# Fitting a minibinder to an ABM domain

A binder for this site has to cover greasy side chains that lie right beside acidic ones. Burying the first kind is usually favorable, while shutting the second away from water without a polar partner is costly. The target is an ABM domain-containing protein from a Gemmatimonadota bacterium, and the binder is a 78-residue minibinder. All structures and outcomes here come from computation, not experiment.

Target sequence: MSCTVIVEFRATQEGAAEFRQSLHEALRTTRNYDGNLMCEELHNQDDPCSFVVFQKWSERAKQEAYLNWRGETGLMDEIGPLLDGDPTIRIFDQIPTG

Starting binder: MSKAEKLIKEIEEIIKELKEKGALEPNSKEVIIVLFAIARLKHAAEKLPEEERKEVEKELKKLKKVLNKKIEEVKKNQ

The predicted pose of the binder on its target:
């Protein structure tokens, strides 16, 4: 079963520029990970500390494998210090429009 | 409230939330969110005077143990 994932991050004011760069680089790997169909980084035009990552995965199991790999390889240690709170991760089915 | 007390309170809230949950799959979003929190809180603690840092790090160690216990509960249920 495919899934759509929305991740919300809030960086500290002093960490936002570094966070943007680190996240941009990390998402190159995400886009090449087995099962990733799409991954976009969004920056809030009205709030420089607010970021969203919008992802699509072919299977939820592959998205979960990706999360496990991130936990093992330590992205959280790199970008967690730059955050002003915990991220949110929400996972959806896409309802067909047509 | 001191910076250390605020961090300890936040860690205890995460522990409370974890204890209210059932077993956690190691590859779940819930585990990843806690790992982000640990990294953020550890970084915040490193900026504190040594005695306050040790207090916060003690609470972080407690949080890590609770998280690991929830993951181990999955293995016992399989």
């Amino acid at each position: 079963m495919s899934c759509t994932v929305i991740v919300e991050f809030r960086a500290t004011q002093e960490g936002a520029a570094e966070f943007r760069q680190s996240l941009h680089e990390a998402l190159r790997t995400t886009r090449n990970y087995d099962g990733n169909l799409m991954c976009e980084e969004l920056h809030n035009q009205d709030d420089p500390c607010s970021f969203v990552v919008f992802q699509k995965w072919s299977e939820r199991a592959k998205q979960e494998a990706y999360l496990n790999w991130r936990g093992e390889t330590g992205l959280m240690d790199e970008i967690g210090p730059l955050l002003d709170g915990d991220p949110t991760i929400r996972i959806f089915d896409q309802i067909p429009t047509g | 409230m001191s910076k250390a007390e605020k961090l300890i309170k936040e860690i205890e809230e995460i522990i409370k939330e974890l204890k209210e949950k059932g077993a956690l799959e190691p590859n779940s979003k819930e585990v990843i969110i806690v790992l982000f929190a640990i990294a953020r809180l550890k970084h915040a603690a490193e900026k504190l005077p040594e005695e306050e840092r040790k207090e916060v790090e003690k609470e972080l160690k407690k949080l890590k143990k609770v998280l690991n216990k929830k993951i181990e509960e999955v293995k016992k249920n399989q």

The binder faces the target mainly with its second helix and the loop leading into it. Each mutation is made on the working design, the best so far, which at first is the starting binder.

## 1. K29L

The binder's Lys29, early in helix 2, packs against the target's strand residue Ile89 and hydrogen-bonds to its backbone. How does K29L stack up against the working design on predicted binding?

Result: Far behind. The model can no longer place the binder with confidence. Leucine is shorter and has no amine to offer the backbone, so reach, polarity or both may matter here.

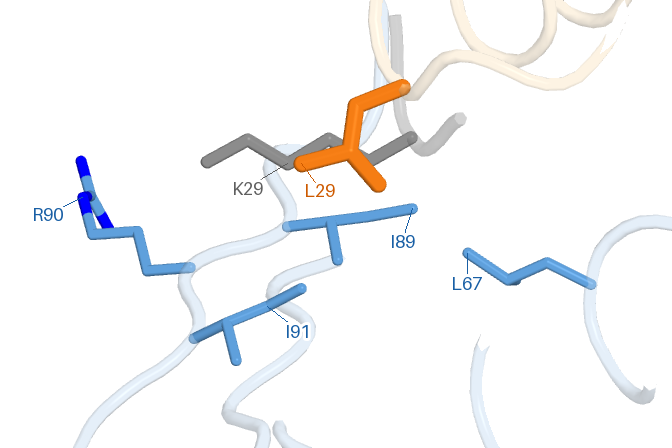
K29L near Leu67, Ile89, Arg90 and Ile91, with the old side chain gray, the new one orange and target residues blue. Here and below, any dashes link polar atoms that lie close in one sampled model; the text counts only contacts that most of the models share.

## 2. E25A

Glu25 sits in the binder's loop and makes no lasting contact with the target. Does E25A tend to improve or spoil modelled binding?

Result: It seems to do neither, and the working design stays. Alanine makes no steady contact either, which suggests that the interface has little use for this side chain.

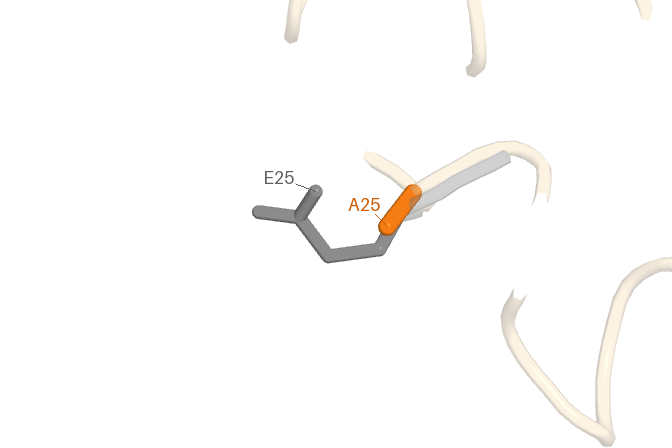
E25A, with no target residue close enough to draw.

## 3. A39I

Ala39, on binder helix 2, only grazes the target's Met76, Asp77, Gly80 and Pro81. True or false: A39I boosts predicted affinity.

Result: False; it falls sharply, and no reliable pose emerges. Glycine lets a neighboring helix come very close, and branched isoleucine probably needs more room than the gap over Gly80 allows.

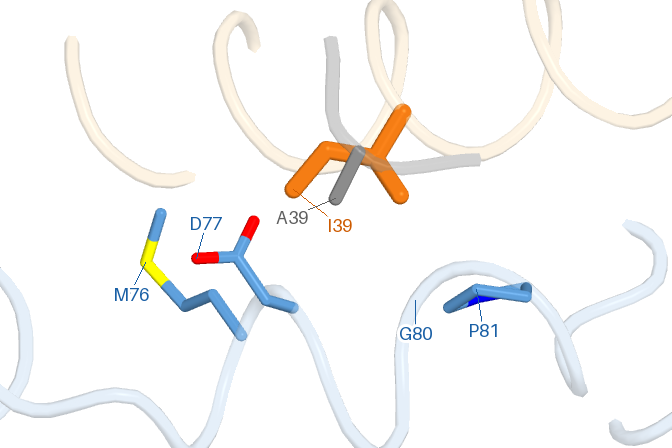
A39I beside the target's Met76, Asp77, Gly80 and Pro81.

## 4. A44Q

Ala44, farther along the same helix, has no regular partner on the target. After A44Q, how well is the binder expected to bind?

Result: Probably better than before, so A44Q joins the working design. Glutamine has no regular partner either, and the contacts do not explain the gain.

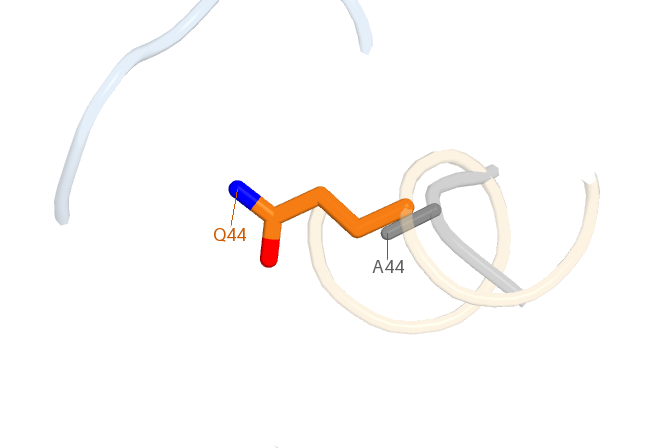
A44Q, with no target residue near enough to show.

## 5. L35T

The binder's Leu35, in helix 2, rests on the target's helical Met76. Where does L35T stand against the working design in predicted binding?

Result: A long way behind. Threonine still touches Met76, but the binder's Asn27 loses contact with the target's Glu64. Short, beta-branched threonine may cover the methionine less well, and it is a poorer helix former.

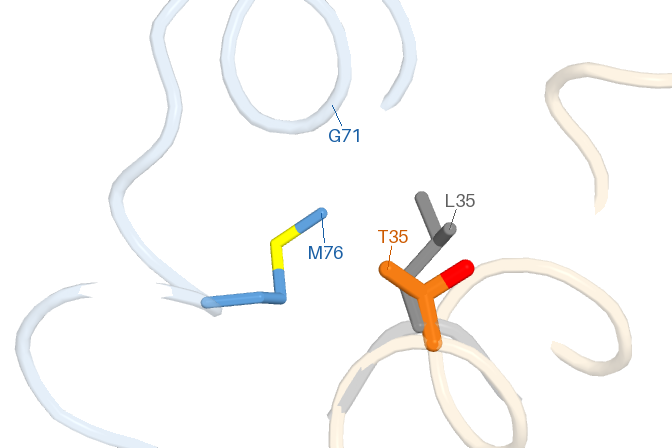
L35T next to the target's Gly71 and Met76.

## 6. E10D

Glu10, on binder helix 1, lies near a like charge, Asp86 in a target loop. Does E10D help or hurt computed binding?

Result: Apparently neither, so glutamate stays. Aspartate is shorter but still negative and still near Asp86, so any repulsion presumably remains.

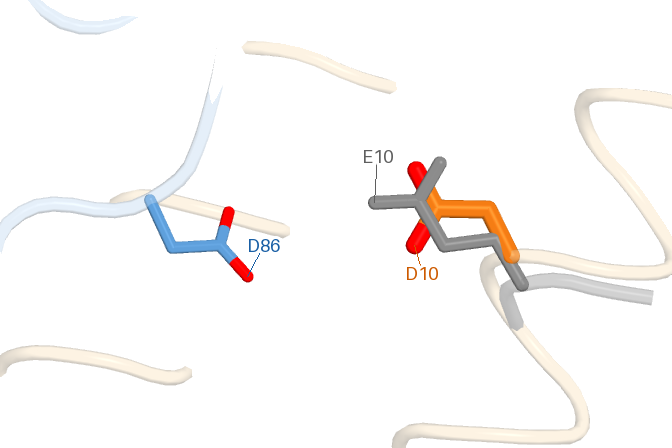
E10D near the target's Asp86.

## 7. I33V

Ile33, on binder helix 2, packs against the target's Ile89. True or false: I33V raises modelled affinity.

Result: False; it stays about level, and isoleucine is retained. Valine keeps both the branched shape and the Ile89 contact, so the missing methyl group seems dispensable.

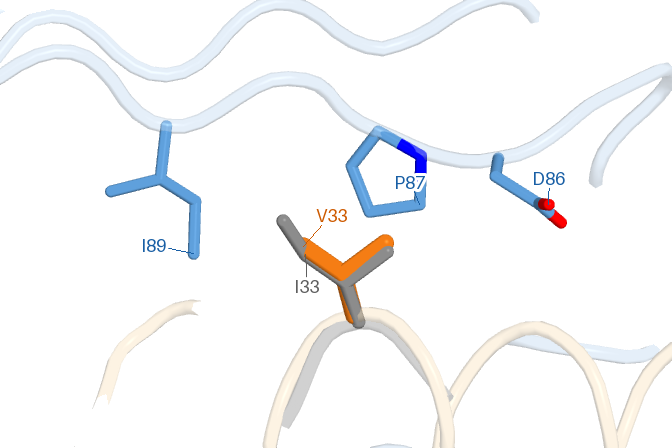
I33V beside the target's Asp86, Pro87 and Ile89.

## 8. I33F

The same Ile33, lying against the target's Ile89, now becomes aromatic. After I33F, how well is the binder predicted to bind?

Result: Probably much less well, with no trustworthy placement on the target. Since valine is tolerated, the likely trouble is a rigid ring too large for the space beside the strand.

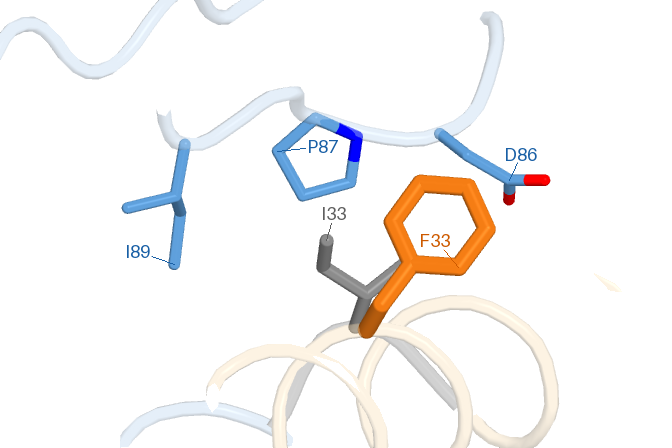
I33F beside the target's Asp86, Pro87 and Ile89.

## 9. N27V

Asn27, in the binder's loop, leans on Glu64 and Asn68 of a target helix. How does N27V compare with the working design on computed binding?

Result: It falls behind. Valine holds no steady target contact, and the binder's Glu10 is no longer close to Asp86, hinting at a shift in pose. An amide plausibly suits these polar neighbors better than a hydrocarbon does.

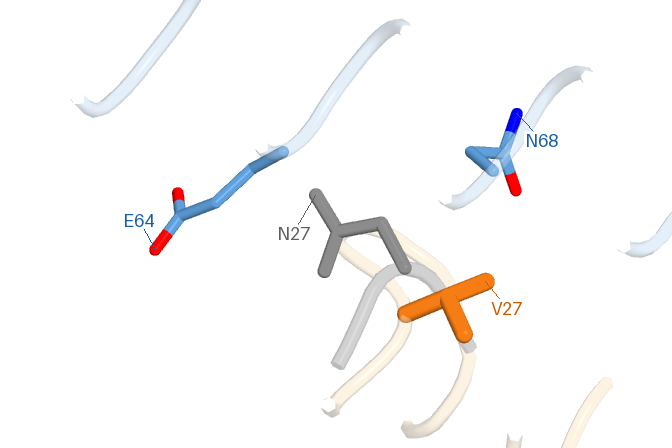
N27V near the target's Glu64 and Asn68.

## 10. F36V

Phe36, midway along binder helix 2, nestles among the target's Phe9, Met76, Ile79, Leu83 and Pro87. Does F36V tend to strengthen or weaken predicted binding?

Result: It tends to weaken it. Valine touches only Met76 and Pro87, although the binder's Arg40 picks up the target's Gly80. The smaller side chain probably leaves this hydrophobic pocket underfilled.

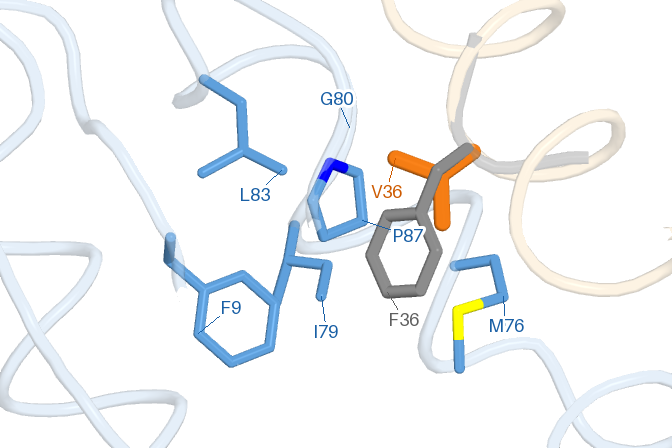
F36V among the target's Phe9, Met76, Ile79, Gly80, Leu83 and Pro87.

## 11. L35K

Back at position 35, the binder's leucine lies against the target's Met76. True or false: L35K increases computed affinity.

Result: True, and L35K joins A44Q in the working design. Lysine still packs on Met76. The binder's Asn27 leaves the target's Glu64, hydrogen-bonds to Asn68 and Glu72, and touches Gly71.

Unlike threonine, lysine has a long hydrocarbon stem, which may cover the methionine while its charged tip suits the acidic surroundings. The new hydrogen bonds belong to Asn27, so part of the benefit could be indirect.

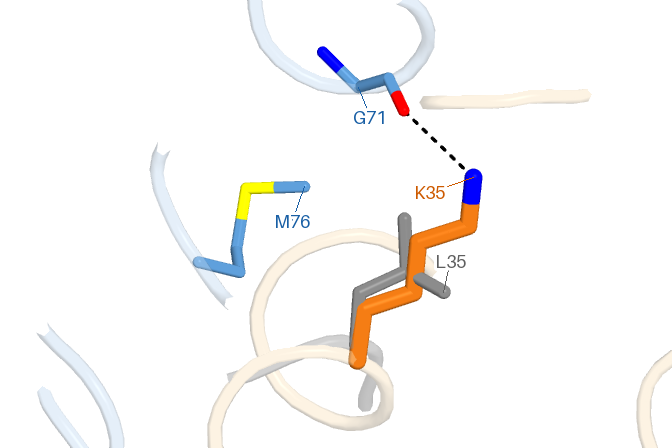
L35K next to the target's Gly71 and Met76.

## 12. F36Y

The binder's Phe36 still occupies the pocket formed by the target's Phe9, Met76, Ile79, Leu83 and Pro87. After F36Y, what binding should we expect?

Result: Probably about the same as before, so phenylalanine stays. Tyrosine touches the same residues, suggesting that the ring does the work and the hydroxyl is merely tolerated.

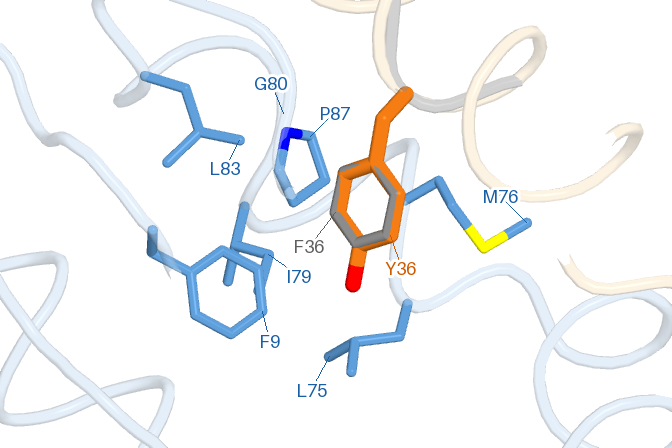
F36Y among the target's Phe9, Leu75, Met76, Ile79, Gly80, Leu83 and Pro87.

## 13. F36A

Here the binder's Phe36 ring, in that same pocket, gives way to a methyl group. How does F36A measure up to the working design in modelled binding?

Result: It trails. Alanine retains only Met76 and Pro87, and the binder's Lys35 loses its hold on Met76. As with valine, failing to reach Phe9, Ile79 and Leu83 is the likely cost.

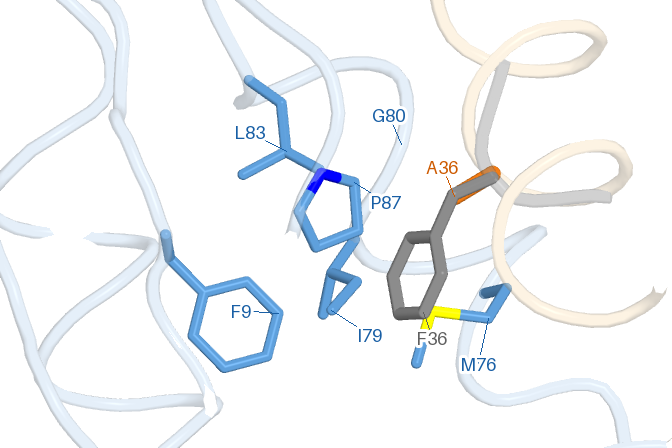
F36A among the target's Phe9, Met76, Ile79, Gly80, Leu83 and Pro87.

## 14. H43K

His43, on binder helix 2, lies against the target's Pro81. Is H43K predicted to improve or spoil binding?

Result: Seemingly neither, and histidine remains. Lysine also rests on Pro81, while the binder's Phe36 gains a contact with Gly80. Either a ring or a flexible chain appears able to cover the proline.

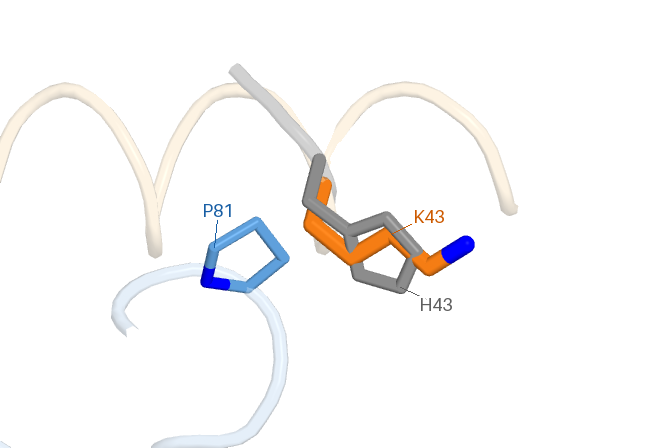
H43K beside the target's Pro81.

## 15. K29S

In the current working design, the binder's Lys29 packs on the target's Ile89, without the earlier backbone hydrogen bond. True or false: K29S lifts predicted affinity.

Result: False; it drops steeply. Serine still touches Ile89, but the binder's Asn27 returns to Glu64, giving up Gly71 and its hydrogen bonds to Asn68 and Glu72. Both leucine and serine lack lysine's length and charge, either of which may help seat this end of the helix.

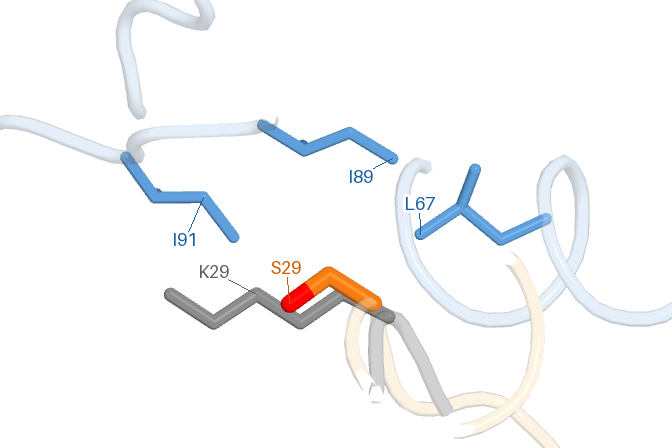
K29S near the target's Leu67, Ile89 and Ile91.

## 16. S28D

Ser28, in the binder's loop just before helix 2, only brushes the target's Leu67. After S28D, how well does the binder bind in the model?

Result: Probably far less well. Aspartate finds no steady partner. The binder's Asn27 again trades its hydrogen bonds and Gly71 contact for Glu64, while its Ile32 gains a contact with Ile89. A negative charge near the target's leucine and glutamates may push the loop out of position.

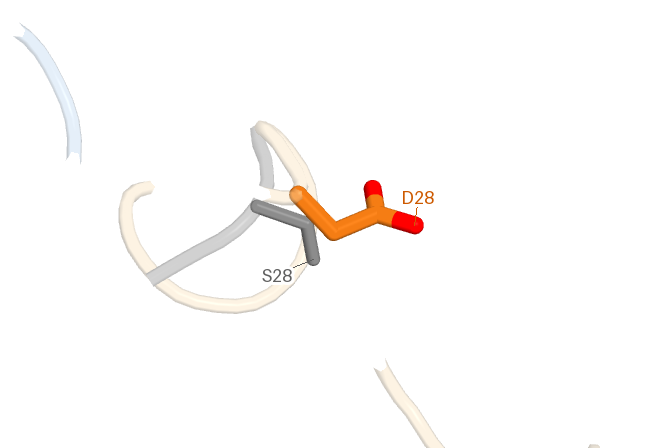
S28D, with no target residue within drawing range.

## What this target wants

The best design overall is L35K/A44Q, which is predicted to bind far better than the start, with a confidently modelled interface.

Final binder: MSKAEKLIKEIEEIIKELKEKGALEPNSKEVIIVKFAIARLKHQAEKLPEEERKEVEKELKKLKKVLNKKIEEVKKNQ

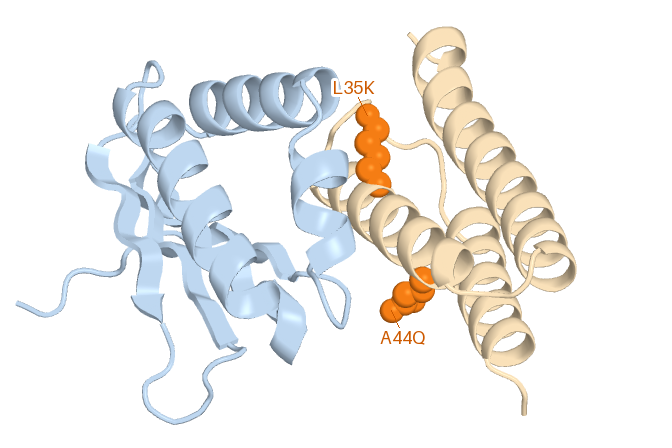
The final complex, with the target pale blue, the binder pale orange and the L35K/A44Q side chains as orange spheres.

The predictions favor an aromatic ring at binder position 36, phenylalanine or tyrosine, to fill the pocket lined by the target's Phe9, Met76, Ile79, Leu83 and Pro87. Around it, they favor compact isoleucine or valine at 33 against Ile89, and small alanine at 39 opposite Gly80.

Toward the loop, they favor lysine at 29 along Ile89, lysine at 35 over Met76, serine at 28, and asparagine at 27 to hydrogen-bond with Asn68 and Glu72. Glutamine is preferred to alanine at 44 for reasons that remain unclear, while positions 10, 25 and 43 tolerate the changes tried.

The final model also has the binder's Ile32 on the target's Leu67 and Met76, and salt bridges from its Arg40 to Asp86 and its Lys47 to Glu14, though no mutation tests these.

The predictions argue against extra bulk at 33 or 39, small side chains at 36, shorter neutral ones at 29, threonine at 35, valine at 27 and aspartate at 28.